Student: The target is the addiction module toxin RelE, from the Terrabacteria group: MPEFQLVPSKRFEDDFRELPKKIQSQVLKALDRIKTDPYHGQKLRGVKIGQYRYRVGDYRIRYDIERLAIYLHVVRHRSEVYRK

The starting minibinder is: QSEEEREEKNIEDFLLLMRIRRAFEEFGDKEAAKYYLNILRTKPFDSPMLRDLYERFKKYVESQ

Co-folded model of the target and the binder:
């Protein structure tokens, strides 16, 4: 089976660092799940970047899949959709 | 170790890996990146995701 590789962006790292510790833990568990099956995330229509969304409580991880790479773009509170 | 301690360790490991990557990519400090990656090599990763990130960063740094 092909093995996906997570590629966190600089922005994703900055977002992660600012998350509450409890949310940081939940995000790491979500990253395990995304790495295992990235297509389980919700695919968004009409979006060119961050086409996949994975819910972590009130936060959302946005990512794209290219070949075997999973590009993690941001992790933001659902109310912060403007701040790409 | 309790689950909470394991979770905190995973957070610390992830942040250290990201800091090492940033130091290498932004400052070109190859020797510092190698040094901290070697320290992490002696620690077990409880998360397969973290271990894969470590191995990929190690390969990337070593290929430069």
């Amino acid at each position: 089976m092909p093995e996906f590789q997570l590629v966190p962006s600089k922005r994703f790292e900055d977002d992660f660092r600012e998350l509450p510790k409890k949310i940081q833990s939940q995000v790491l568990k979500a990253l395990d799940r995304i790495k295992t099956d990235p297509y389980h995330g919700q695919k968004l229509r009409g979006v060119k970047i961050g086409q996949y969304r994975y819910r972590v409580g009130d936060y959302r991880i946005r990512y794209d899949i290219e070949r075997l790479a999973i590009y993690l773009h941001v992790v933001r509170h659902r109310s912060e959709v403007y701040r790409k | 170790q309790s689950e909470e301690e394991r979770e905190e360790k995973n957070i610390e490991d992830f942040l250290l890996l990201m800091r090492i990557r940033r130091a290498f990519e932004e400052f070109g400090d190859k020797e510092a990146a190698k040094y901290y990656l070697n320290i992490l090599r002696t620690k077990p990763f409880d998360s397969p995701m973290l271990r894969d990130l470590y191995e990929r960063f190690k390969k990337y740094v070593e290929s430069q």

Tutor: Every structure and change in binding here is computed by a prediction model rather than measured.

Student: What is the verdict on the first trial, M18I/R22K/F57Y?

Tutor: Highly beneficial, as predicted, so it becomes the incumbent. On binder helix 1, Ile18 still rests against target Glu13 but leaves Pro8. Lys22 keeps arginine's salt bridge to target Asp14 but gives up Glu13 and Lys10, while binder Arg21 now meets Glu13. Tyr57, on helix 3, only grazes the target. These contacts don't readily explain the gain.

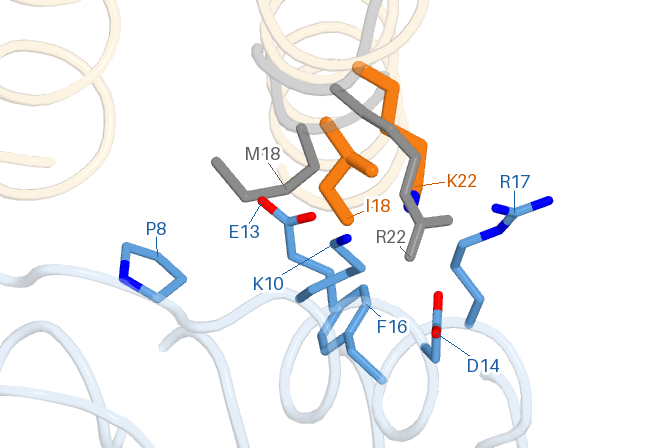
R22K and M18I, with old side chains gray, new ones orange, and target residues including Glu13 and Asp14 blue. Dashes in these pictures mark polar contacts in a single prediction; the text goes by what most predictions agree on, which may be fewer bonds.

Student: In the model, does I20T/E31K tighten or loosen the complex?

Tutor: It tightens it, and both replacements carry forward. Neither position, on helices 1 and 2 respectively, steadily touches the target before or after, so contacts offer no explanation.

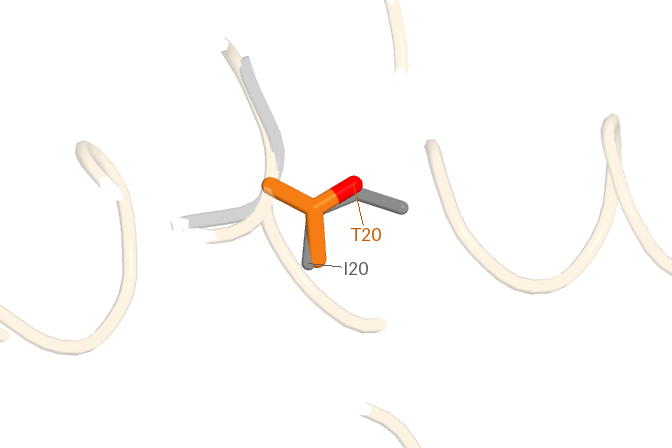
I20T, with no target residue near enough to draw.

Student: Where does E7L/R21F/E26H stand relative to the incumbent?

Tutor: Far behind in predicted binding, with no reliable placement on the target. In the incumbent, binder Glu7 and Arg21 form salt bridges with target Lys29 and Glu13, and Glu26 lies against target Lys10. Removing three complementary charges probably costs too much.

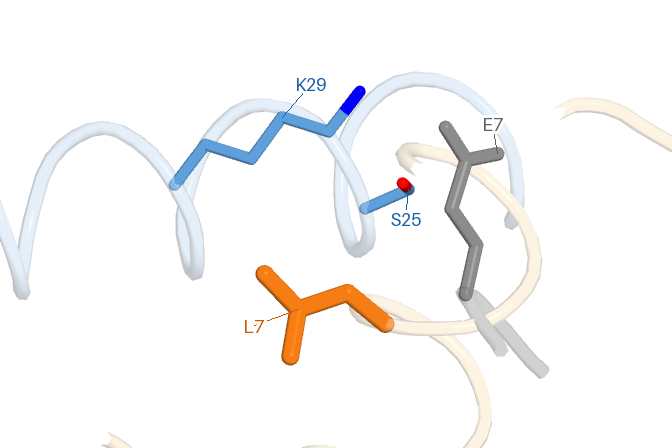
E7L laid onto the earlier pose, beside target Ser25 and Lys29.

Student: Verdict on F14Y/I18V/F27N?

Tutor: Neutral in the prediction, so the incumbent stays. Binder Tyr14 keeps phenylalanine's packing against target Phe16 and Leu28, though not Phe12. Val18 still meets target Glu13, and position 27 stays out of contact. Keeping an aromatic ring at 14 may suffice.

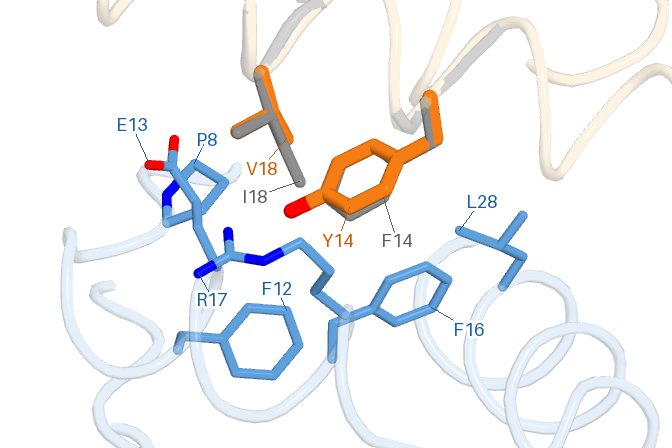
F14Y and I18V near target Phe12, Glu13, Phe16 and Leu28.

Student: Does E7H/M49Y/L53V tighten or loosen the modelled complex?

Tutor: It loosens it greatly. Binder His7 retains the hydrogen bond to target Ser25 but loses the Lys29 salt bridge. On helix 3, Tyr49 reproduces methionine's contacts, while the shorter Val53 no longer reaches target Pro8. Either loss could matter.

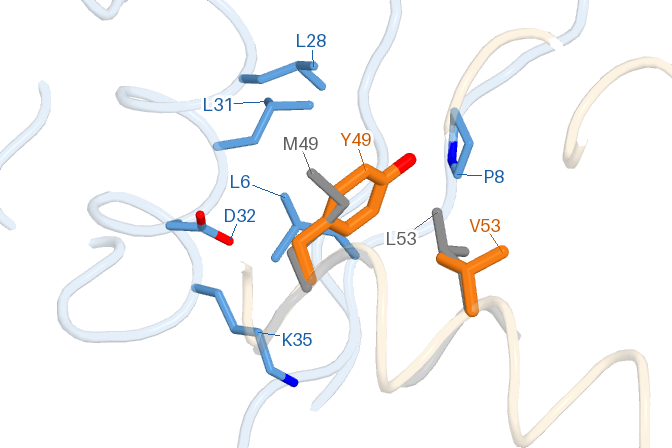
M49Y and L53V near target Leu6, Pro8 and Leu31.

Student: Where does N10D/F14E/P48E stand?

Tutor: Far behind, by prediction, and the model cannot dock it confidently. Binder Asn10 and Pro48 only skim the target, but Phe14 sits against target Phe12, Phe16 and Leu28. Putting a carboxylate on that hydrophobic patch is the likeliest problem.

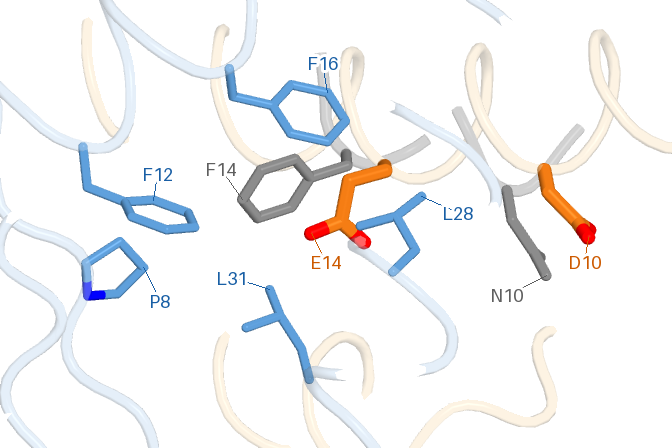
F14E and N10D laid onto the earlier pose, near target Phe12, Phe16 and Leu28.

Student: And the verdict on N10H/E26L/Y57K?

Tutor: Strongly detrimental in the model. Leu26 loses glutamate's contact with target Lys10, Lys57 loses tyrosine's faint touch on target Pro8, and position 10 remains marginal. Hydrogen bonds from binder Ser47 and Met49 to target Asp32 also disappear, so the cause may be shared.

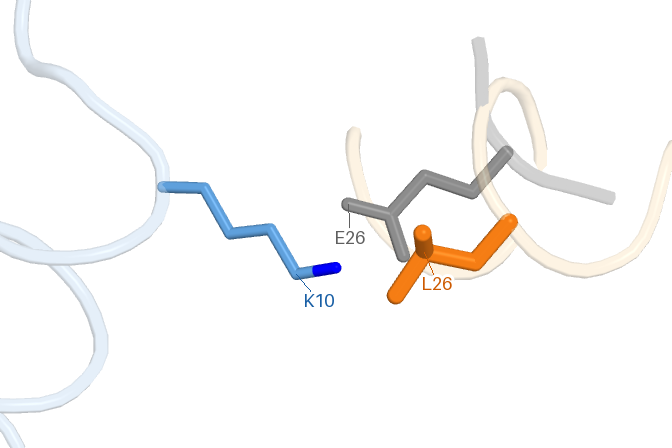
E26L beside target Lys10.

Student: Is the complex tighter or looser with L15F/M49D/D52L?

Tutor: Much looser, the model predicts, with no trustworthy arrangement. In the incumbent, Leu15 lies against target Phe16 and Arg17, Met49 against target Leu6 and Leu31, and Asp52 against target Lys35. A charged aspartate between those leucines is probably costly, though nothing isolates it.

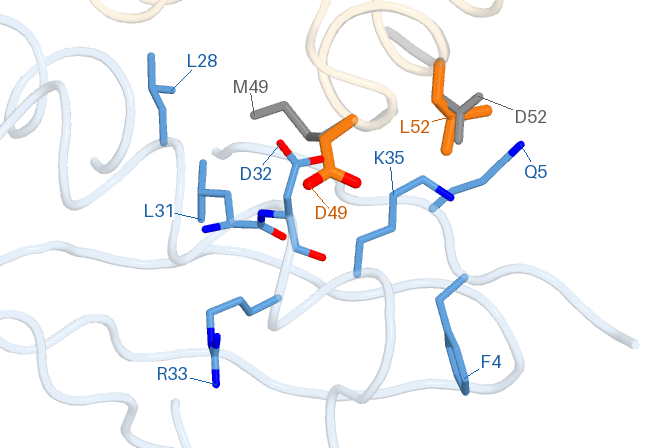
M49D and D52L laid onto the earlier pose, near target Leu31, Asp32 and Lys35.

Student: How does S2T/I18V/K22A compare with the incumbent?

Tutor: Its predicted binding falls far behind. Ala22 loses lysine's salt bridge to target Asp14, and binder Phe14 slips off target Phe12. Since loop position 2 makes no steady contact and I18V appears in an earlier neutral trial, K22A is the main suspect.

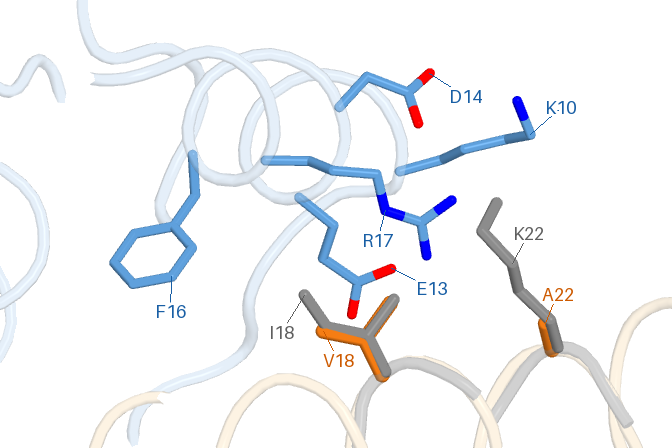
I18V and K22A near target Glu13, Asp14 and Arg17.

Student: Verdict on E7Q/I18R/R21H?

Tutor: Predicted to be very detrimental, with no dependable bound structure. It removes the binder charges that pair with target Lys29 and Glu13, and puts a long arginine where compact Ile18 meets Glu13. Any of these may contribute.

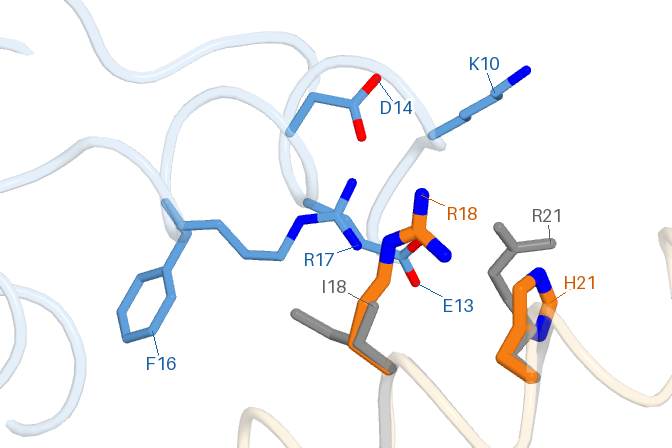
I18R and R21H laid onto the earlier pose, near target Glu13 and Arg17.

Student: Does E7N/F14V tighten or loosen the computed complex?

Tutor: It loosens it sharply. Binder Asn7 hydrogen-bonds to target Ser25 but loses Lys29. Val14 touches target Phe16 and Leu28 but not Phe12, and presumably fills that patch less well than a ring.

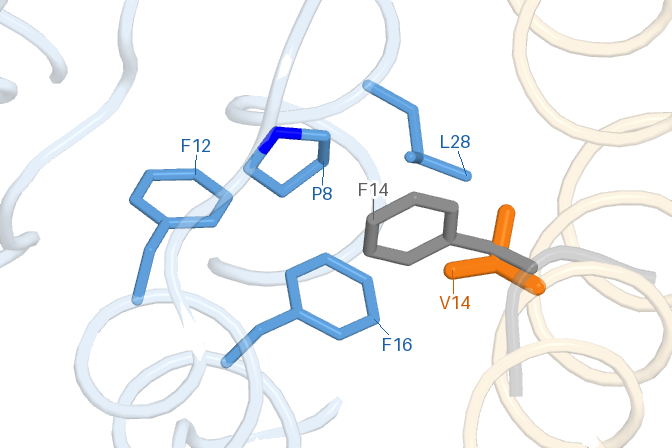
F14V near target Pro8, Phe12, Phe16 and Leu28.

Student: Where does E7T/M49L stand?

Tutor: Far behind in the prediction. Binder Leu49 preserves methionine's contacts with target Leu6, Leu31 and Asp32. Thr7 merely leans on target Ser25, without glutamate's hydrogen bond or salt bridge, which again points toward position 7.

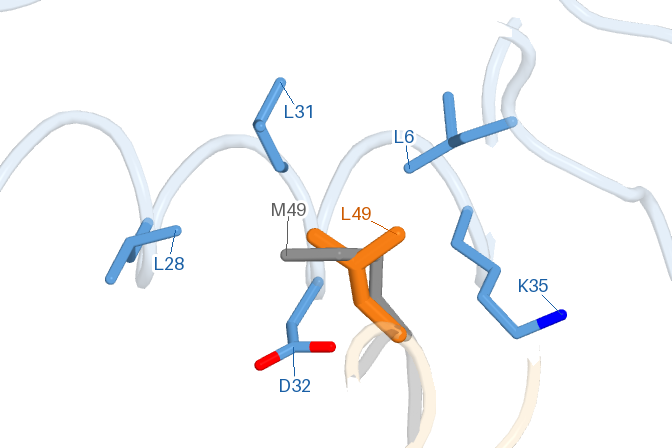
M49L near target Leu6, Leu31 and Asp32.

Student: What is the verdict on E26I/P48R?

Tutor: Strongly detrimental, as modelled. Ile26 still touches target Lys10, and Arg48, replacing a marginal proline, gains a salt bridge to target Glu3, so the contacts don't explain it. Losing the negative charge near Lys10 is one possibility.

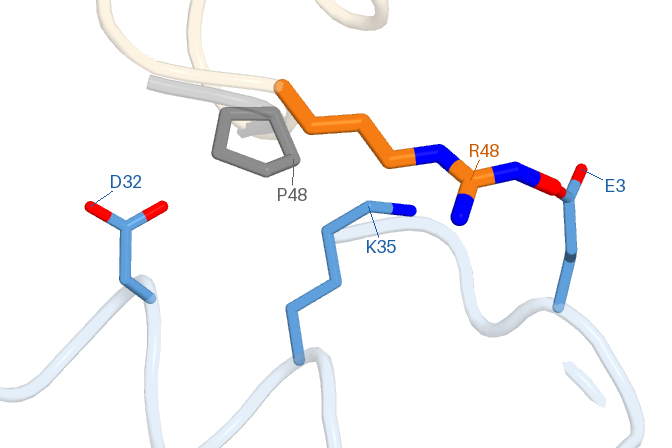
P48R near target Glu3, Asp32 and Lys35.

Student: Does E12K/D13Q/M49F tighten or loosen the complex?

Tutor: It tightens the predicted complex and becomes the incumbent. Phe49 keeps methionine's contacts and adds target Pro8 and Leu28, while binder Phe14 also reaches Pro8. The broad, nonpolar ring plausibly fills this hydrophobic surface better. Positions 12 and 13 make no steady contact, but their change in charge could contribute.

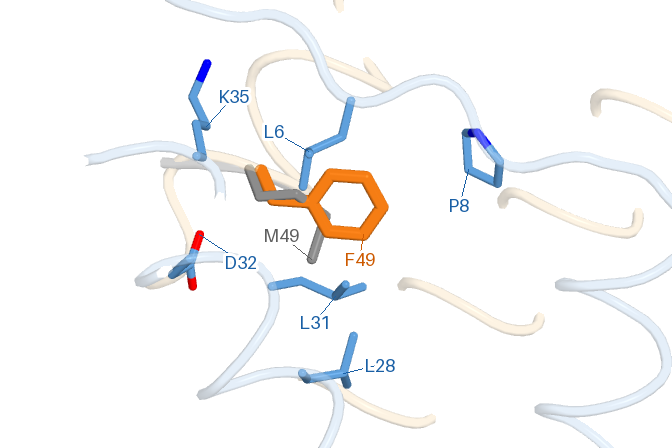
M49F near target Leu6, Pro8, Leu28 and Leu31.

Student: Where does R21Y/L53V stand against this incumbent?

Tutor: Far behind, with no convincing complex predicted. Tyrosine cannot supply binder Arg21's salt bridge to target Glu13, and valine shortens the side chain resting on target Pro8. Both positions feature in earlier setbacks, so neither can be singled out.

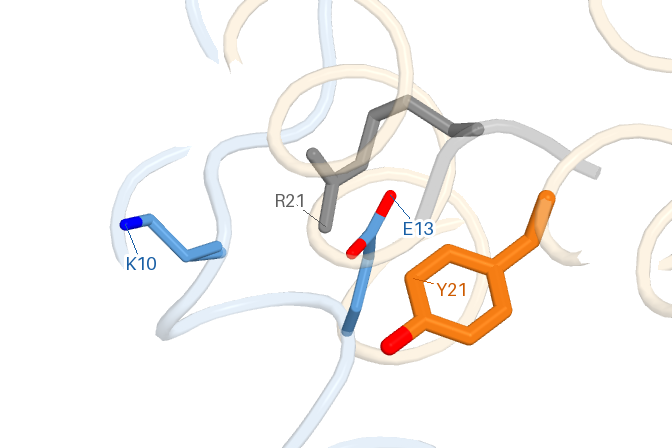
R21Y laid onto the earlier pose, beside target Lys10 and Glu13.

Student: Verdict on P48E/D52Q?

Tutor: Neutral in the model, and not kept. Glu48 trades proline's packing on target Lys35 for a backbone hydrogen bond to Asp32, but approaches the target's negative Glu3. Gln52 engages more than aspartate does, hydrogen-bonding to target Phe4's backbone. Gains and repulsion may cancel.

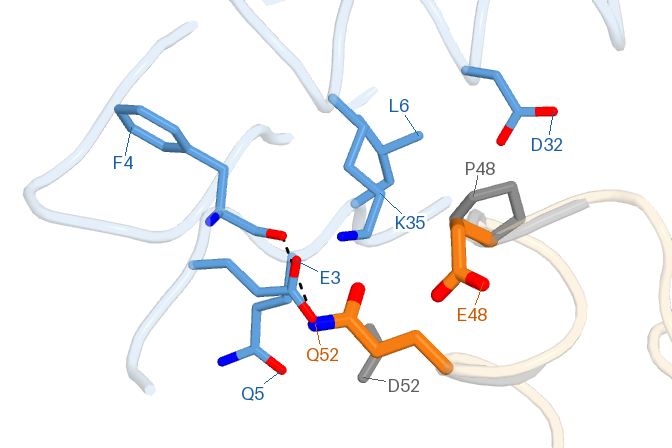
D52Q and P48E near target Glu3, Phe4, Asp32 and Lys35.

Student: Does E8D/L15D/I18N tighten or loosen it?

Tutor: Neither; modelled binding is about the same, and the incumbent stays. Asp8 keeps the salt bridge to target Lys21, and Asn18 still meets target Glu13. Asp15 loses leucine's packing on target Phe16 and Arg17, perhaps offset by a new salt bridge from binder Asp52 to target Lys35.

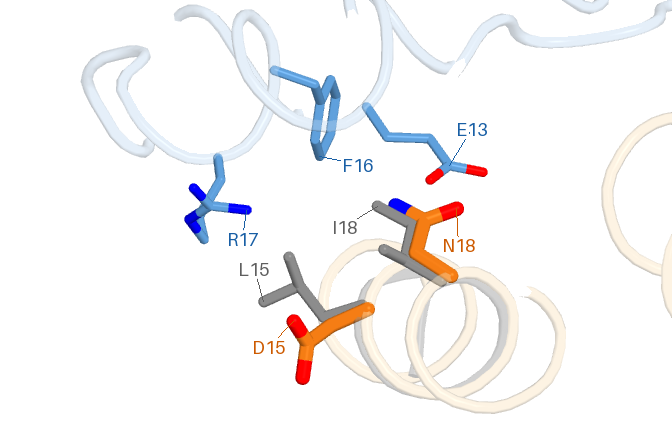
I18N and L15D near target Glu13, Phe16 and Arg17.

Student: Where does E7Q/F49V/R56S stand?

Tutor: Behind the incumbent in predicted binding. Gln7 loses its polar bonds to target Ser25 and Lys29, and the smaller Val49 misses target Pro8 and Leu28. On helix 3, Ser56 loses arginine's hold on target Gln5 and the Leu6 backbone. Each loss could play a part.

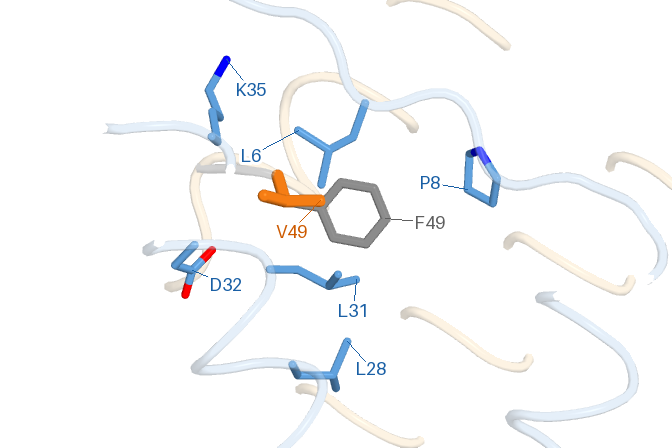
F49V near target Leu6, Pro8, Leu28 and Leu31.

Student: Which design is best overall?

Tutor: The one combining M18I/R22K/F57Y, I20T/E31K and E12K/D13Q/M49F. Its interface is confidently modelled, and it is predicted to bind far better than the start: QSEEEREEKNIKQFLLLIRTRKAFEEFGDKKAAKYYLNILRTKPFDSPFLRDLYERYKKYVESQ

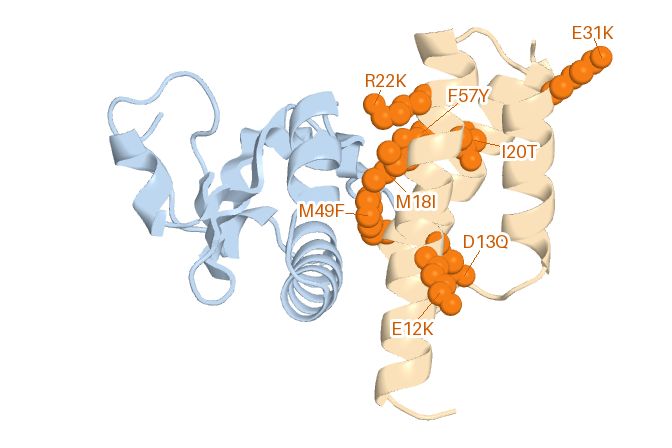
The final complex, with the target pale blue, the binder pale orange, and side chains that differ from the start as orange spheres.

Student: What does this target want from a binder?

Tutor: The predictions favor a hydrophobic center flanked by complementary charges, though grouped replacements make each position's role an inference. The center suits an aromatic at binder position 14, against target Phe16 and Leu28; phenylalanine at 49, against target Leu6, Pro8, Leu28 and Leu31; and leucine at 53, against target Pro8.

Around it, they favor glutamate at 7 for target Ser25 and Lys29, arginine at 21 for target Glu13, and glutamate at 26 beside target Lys10. Lysine at 22 also seems worth keeping, although its salt bridge is absent from the final model. Positions 8, 15, 18, 48 and 52 tolerate some replacements. The predictions argue against acids or small side chains at 14 and 49, shortening 53, and removing the charges at 7, 21, 22 and 26.